# Substitutions in a minibinder against holo-[acyl-carrier-protein] synthase

The target was bacterial holo-[acyl-carrier-protein] synthase.

Target sequence: MRVIGIGTDIVAVHRIEASLTRHGEGFARRILHPDEWDGFRDSPAPAAFLAKRFAAKEAAAKALGVGIGARMSLQDACVDHDPHGRPLLRLEGRGQETAQALGVKETQISLSDERDYALAFVVMSG

Starting binder: SFEFNIYFESRENALEIYKRALRQISPELDEVVKRLFKRMAKANGYDDGDFSDEELDEARKEVR

All structures and binding outcomes described here were predicted computationally, not measured.

## I to T at position 25

The first mutant changed I to T at position 25, a binder loop residue that rested against the target's T8, D9 and I10. Predicted binding was about the same, so the starting design remained the incumbent. The smaller, more polar threonine kept only the I10 contact, while the binder's Y7 backbone and L36 picked up contacts elsewhere. The full bulk of isoleucine seemed unnecessary.

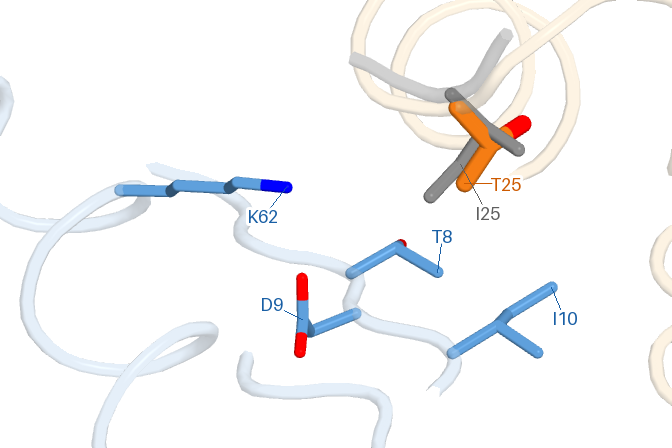
I to T at position 25, with the old side chain in gray, the new one in orange, and target residues T8, D9, I10 and K62 in blue. Throughout, dashed lines are the polar contacts of just the one model drawn; some don't hold up in repeat predictions, and the text doesn't count them.

## E to Q at position 3

E3, on the binder's strand, formed a salt bridge with target K52, hydrogen-bonded to H81, lay against P87 and L111, and paired its backbone with L111. Changing it to Q gave a predicted loss, and the incumbent stayed. The mutant could not be placed reliably on the target, so its contacts were unknown. Glutamine has nearly the shape of glutamate, which suggested that the charge or the hydrogen-bonding pattern mattered.

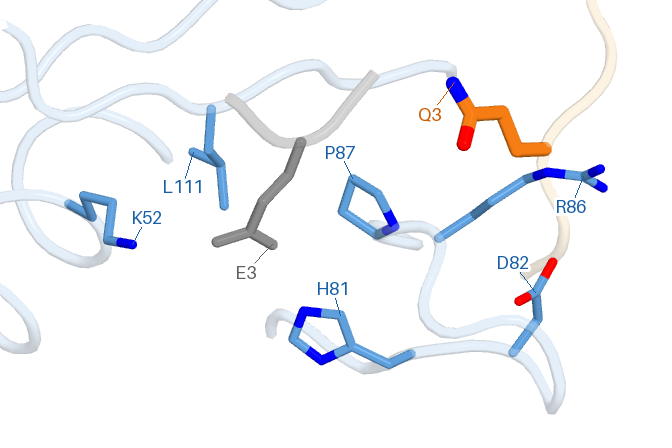
E to Q at position 3, laid onto the incumbent's pose beside target K52, H81, P87 and L111.

## I to L at position 25

Binder I25, lying across target T8, D9 and I10, was next changed to L. The modelled interaction was essentially unchanged, and the substitution was not kept. Leucine reached T8 and I10 but not D9, and binder L29 lost touch with target Y117. This patch apparently tolerated a different branching pattern.

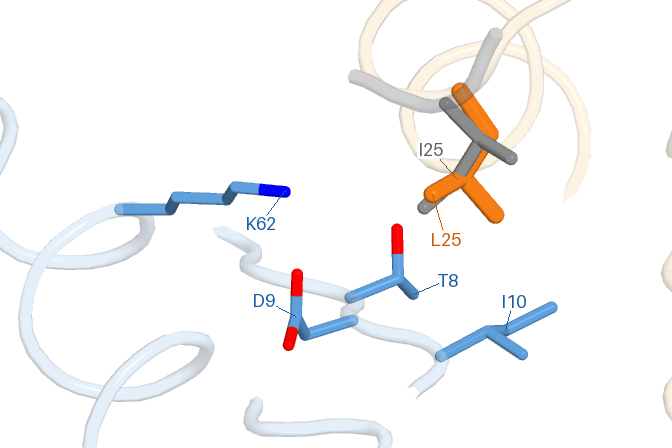
I to L at position 25, with target T8, D9, I10 and K62.

## F to Y at position 4

F4, on the binder's strand, only grazed target R86, P87, I109 and S110. With Y in its place, the mutant was predicted to bind about as well as the incumbent, which was retained. Tyrosine engaged those residues just as little, although binder L36 gained contact with target F121. The added hydroxyl seemed to find no partner.

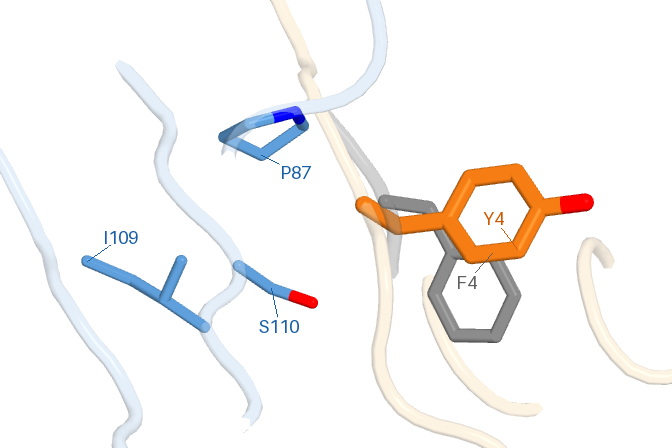
F to Y at position 4, near target P87, I109 and S110.

## R to T at position 39

In the binder's second helix, R39 hydrogen-bonded to target S112 and formed a salt bridge with E114. Substituting T brought no clear predicted gain or loss, so arginine stayed. Threonine made no consistent contact with the target. The arginine's interactions were probably worth little overall, as often happens when a flexible, charged side chain must give up water and mobility to make them.

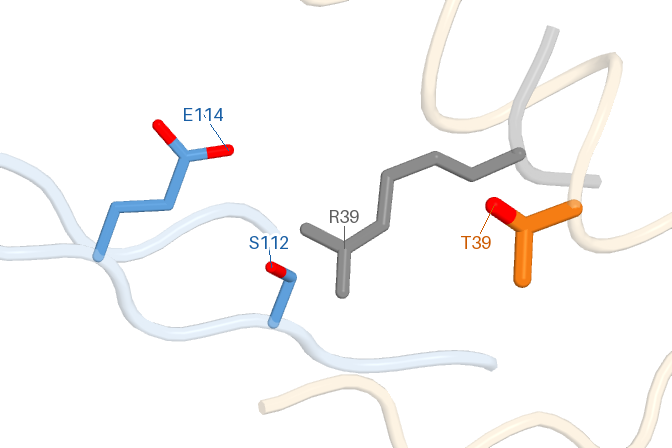
R to T at position 39, with target S112 and E114.

## L to H at position 29

Binder L29 sat in a loop against target I10 and Y117 and was changed to H. This mutant was predicted to bind better and became the incumbent. Histidine touched the same residues, and binder L36 gained contact with target F121. A flat, partly polar ring may have suited Y117 better than leucine did, but the contacts did not explain the gain, since the L36 contact had also appeared in neutral mutants.

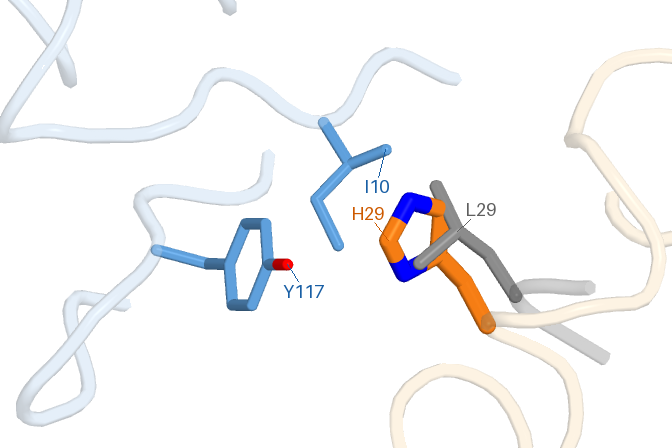
L to H at position 29, beside target I10 and Y117.

## I to T at position 25, alongside H29

With H29 in place, binder I25 still touched target T8, D9 and I10, and it was again changed to T. Predicted binding held level, and the incumbent kept its isoleucine. This time threonine contacted both T8 and I10. As with the earlier substitutions here, the D9 contact looked dispensable.

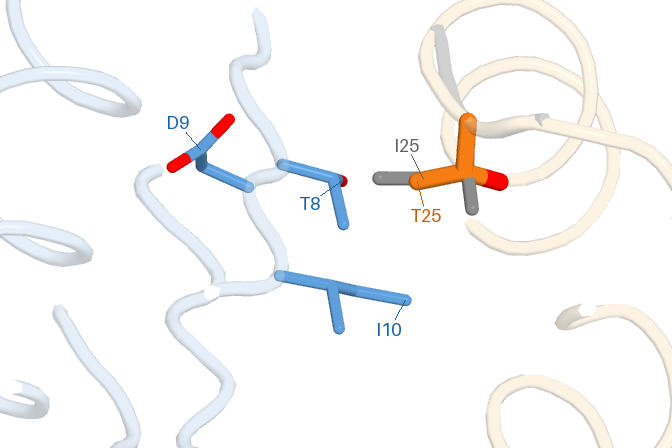
I to T at position 25 in the H29 binder, with target T8, D9 and I10.

## E to F at position 3

This mutant put F in place of binder E3, the partner of target K52, H81, P87 and L111. The modelled interaction got weaker, and the substitution was dropped. Phenylalanine preserved the P87 contact and the backbone pairing with L111, but lost the polar links to K52 and H81. Binder S1 also lost its hydrogen bond to K52, and binder N5 its packing against P87. A nonpolar ring was probably a poor match for these polar neighbors.

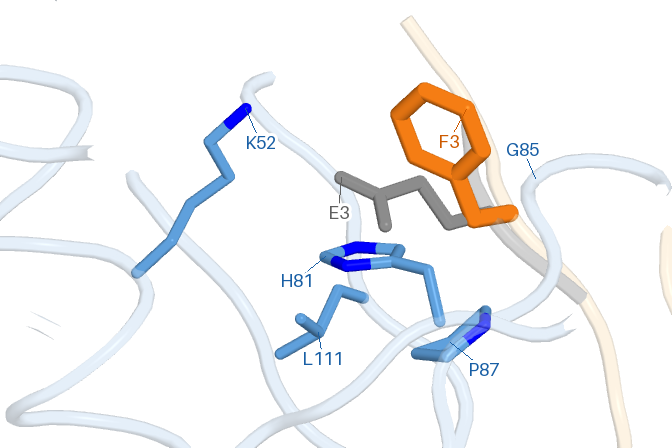
E to F at position 3, among target K52, H81, P87 and L111.

## F to Y at position 2

F2, on the binder's strand, made only glancing contact with target L111 and S112. Replacing it with Y made little predicted difference, and the incumbent stood. Tyrosine did settle against S112 and E114 and hydrogen-bond to E114. That bond may simply have replaced equally good ones to water.

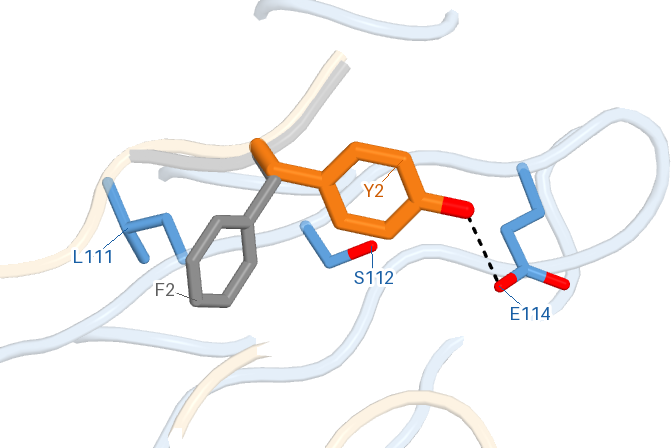
F to Y at position 2, with target L111, S112 and E114.

## E to W at position 3

Binder E3, with its salt bridge to target K52 and hydrogen bond to H81, was then changed to W. The result was a large predicted loss, so glutamate remained. Like phenylalanine, tryptophan kept only the P87 contact and the L111 backbone bond, and the same S1 and N5 contacts disappeared from the binder. All three replacements had removed the carboxylate, the likely common cause. Extra bulk might have made this one worse, though the contacts did not show why.

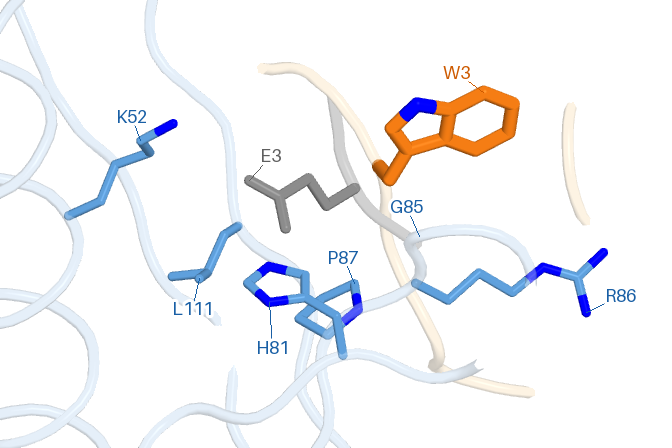
E to W at position 3, among target K52, H81, R86, P87 and L111.

## I to V at position 17

I17, in the binder's first helix, leaned on the target's I6 and F121. Shortening it to V left the modelled interaction much as it was, and the change was not carried forward. Valine kept both contacts and also touched target V123. Either branched hydrophobic side chain seemed adequate for this nonpolar patch.

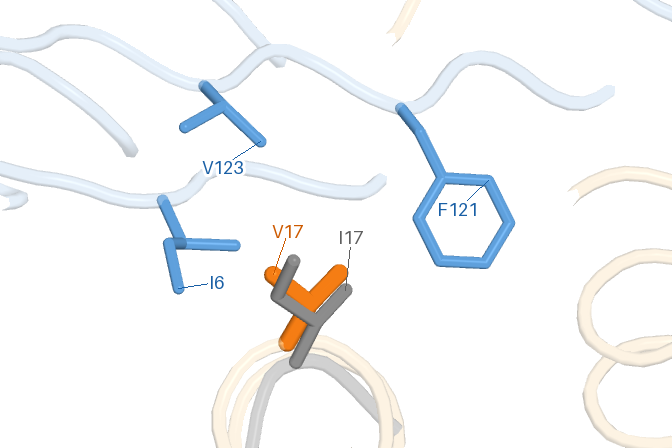
I to V at position 17, with target I6, F121 and V123.

## N to E at position 5

Binder N5, just past the strand, lay against target R86 and P87 and hydrogen-bonded to the P87 backbone, while its own backbone bonded to I109 and S110. The mutant carrying E here was predicted to bind worse and was set aside. Glutamate gained a salt bridge with R86 and a backbone bond to Q108, but lost the bonds to P87 and S110. Unlike asparagine, its side chain cannot donate a hydrogen bond, and the new charge pair apparently did not compensate.

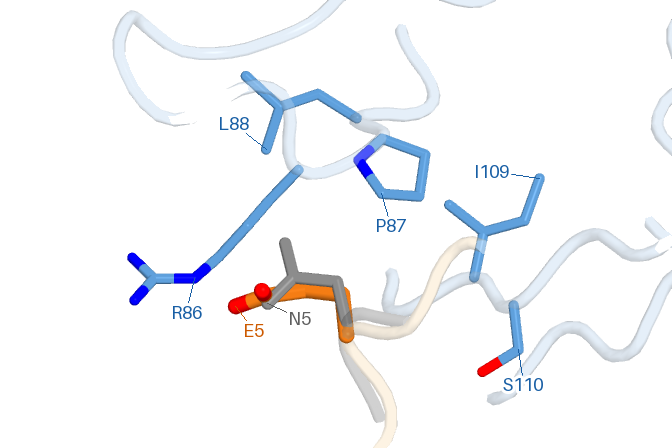
N to E at position 5, with target R86, P87, I109 and S110.

## Q to L at position 24

Q24, in the binder's first helix, hydrogen-bonded to the backbone of target I6 and T8, touched G7 and K62, and bonded to K62 through its own backbone. When it was changed to L, the modelled interaction became far weaker, and the incumbent was kept. No trustworthy bound arrangement emerged for the mutant. Leucine lacks the amide that lets glutamine both donate and accept hydrogen bonds, so it probably left those target backbone groups without a partner.

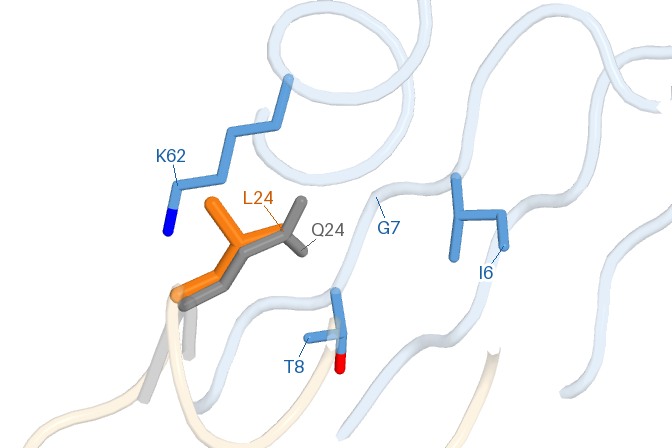
Q to L at position 24, with target I6, G7, T8 and K62.

## M to V at position 40

Binder M40 reached from the second helix to target F121. Substituting V produced a predicted loss, and methionine stayed. Valine still touched F121, so the contacts alone offered no explanation. Its shorter side chain may have covered the ring less well, and branching close to the backbone tends to be unfavorable in a helix.

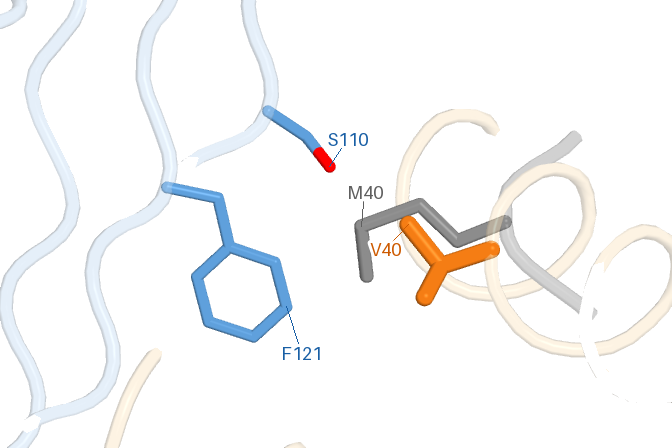
M to V at position 40, near target S110 and F121.

## Y to L at position 7

Y7, a binder loop residue that hydrogen-bonded to target R86, was changed to L. Predicted binding worsened, leaving the incumbent in place. Leucine lay against target V123 instead, and the binder shifted. Binder Q24, F37 and M40 gained contacts, but S1 lost hydrogen bonds to target K52, S112 and D113. Tyrosine may have helped hold the binder in a position that kept the tip of its strand attached.

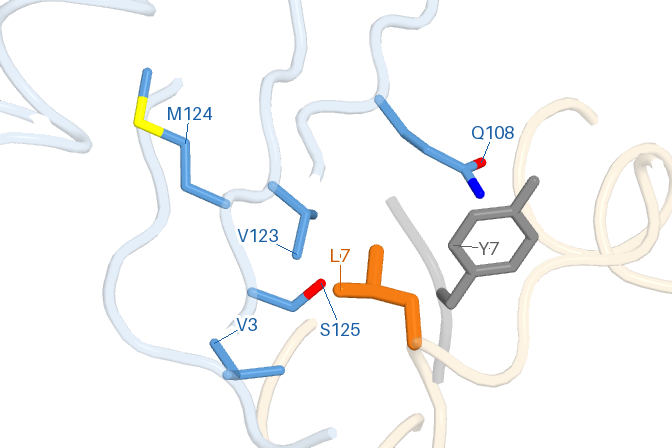
Y to L at position 7, with the old binder laid onto the new pose near target V3, Q108 and V123.

## F to T at position 4

Binder F4, still only brushing target R86, P87, I109 and S110, was changed to T. A large predicted gain followed, and this mutant, carrying T4 and H29, became the incumbent. Threonine sat against S110 and hydrogen-bonded to it. Next door, binder N5 traded its backbone bond to S110 for new interactions with target Q108 and I109.

Threonine favors strands and carries its hydroxyl near the backbone, which probably let it engage S110 where tyrosine's distant hydroxyl had not. Binder E3 lost its salt bridge to target K52, so that bridge alone seemed unlikely to explain the preference for glutamate.

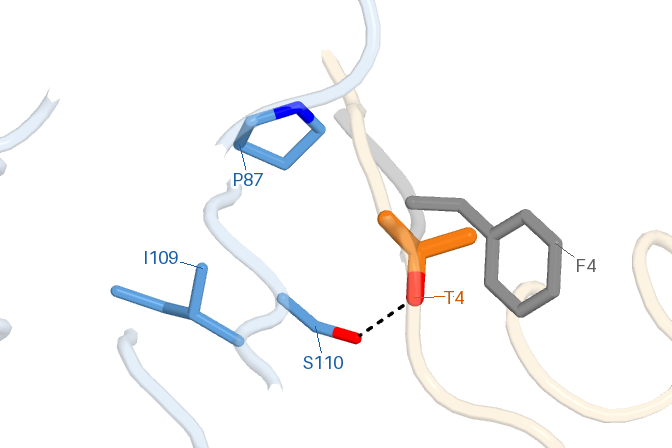
F to T at position 4, near target P87, I109 and S110.

## R to K at position 35

R35, in the binder's second helix, formed a salt bridge with target E114. With K there, the mutant was predicted to bind about equally well, and arginine was retained. Lysine made the same salt bridge, suggesting that nothing here depended on arginine's particular shape.

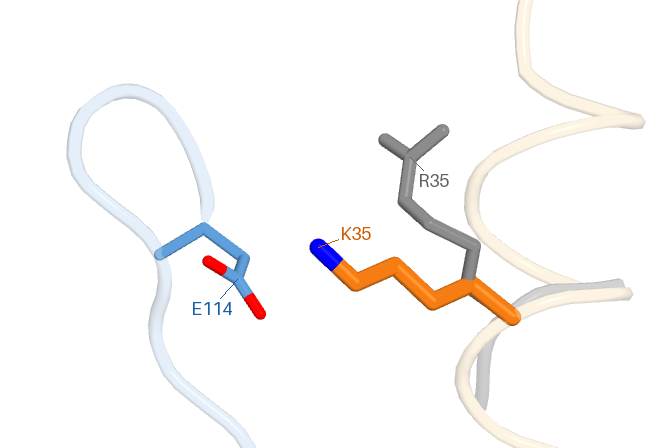
R to K at position 35, with target E114.

## L to H at position 36

Binder L36, also in the second helix, rested on target L119 and F121. Changing it to H strengthened the modelled interaction, and the mutant took over as the incumbent. Histidine kept both contacts, extended across target S110, L111 and S112, and hydrogen-bonded to both serines. Along the binder's strand and adjoining loop, F2 and E3 gained contacts while S1 and N5 gave up some hydrogen bonds. The ring probably suited this boundary because it could cover nonpolar side chains while pairing with nearby hydroxyls.

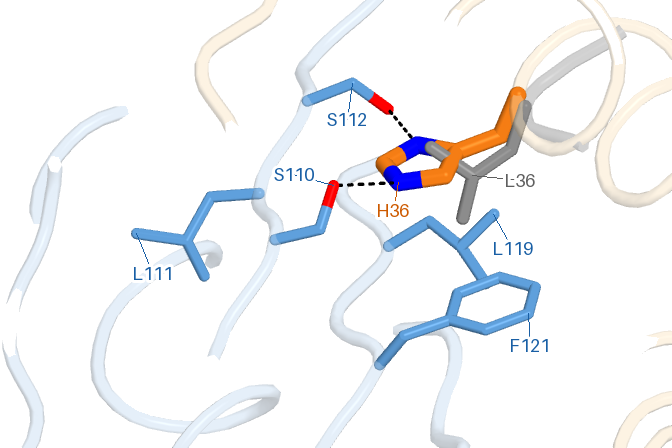
L to H at position 36, with target S110, L111, S112, L119 and F121.

## The resulting design and what the target favored

The best design overall combined F to T at position 4, L to H at position 29 and L to H at position 36. It was predicted to bind far better than the start, and its interface was modelled with confidence.

Final binder: SFETNIYFESRENALEIYKRALRQISPEHDEVVKRHFKRMAKANGYDDGDFSDEELDEARKEVR

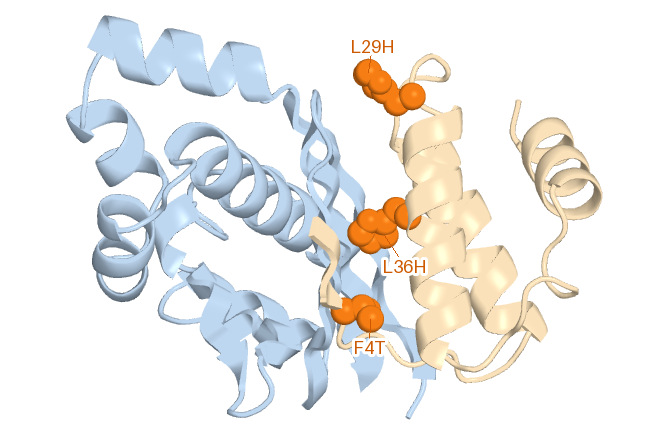
The whole final complex, with the target in pale blue, the binder in pale orange and the substituted side chains as orange spheres.

The predictions favored a binder whose first residues paired, backbone to backbone, with the target strand from I109 to D113. Along that stretch, they preferred glutamate at position 3 near target H81, the short hydroxyl-bearing threonine at position 4 against S110, and asparagine over glutamate at position 5. Tyrosine fared better than leucine at position 7, and glutamine, bonding to the target backbone, fared far better than leucine at position 24.

Binder I6, I17, A21 and M40 covered the nonpolar surface around target F121, with methionine preferred to valine at position 40. Histidine was favored over leucine at position 36, where that surface met S110 and S112, and at position 29 beside target I10 and Y117. Positions 2, 17, 25, 35 and 39 tolerated the substitutions tried.

The predictions argued most strongly against replacing the binder's polar anchors, E3 and Q24, with hydrophobic side chains. An extra hydrogen bond or salt bridge did not guarantee a predicted gain, and the substitutions that gave one all placed compact polar side chains directly against the target.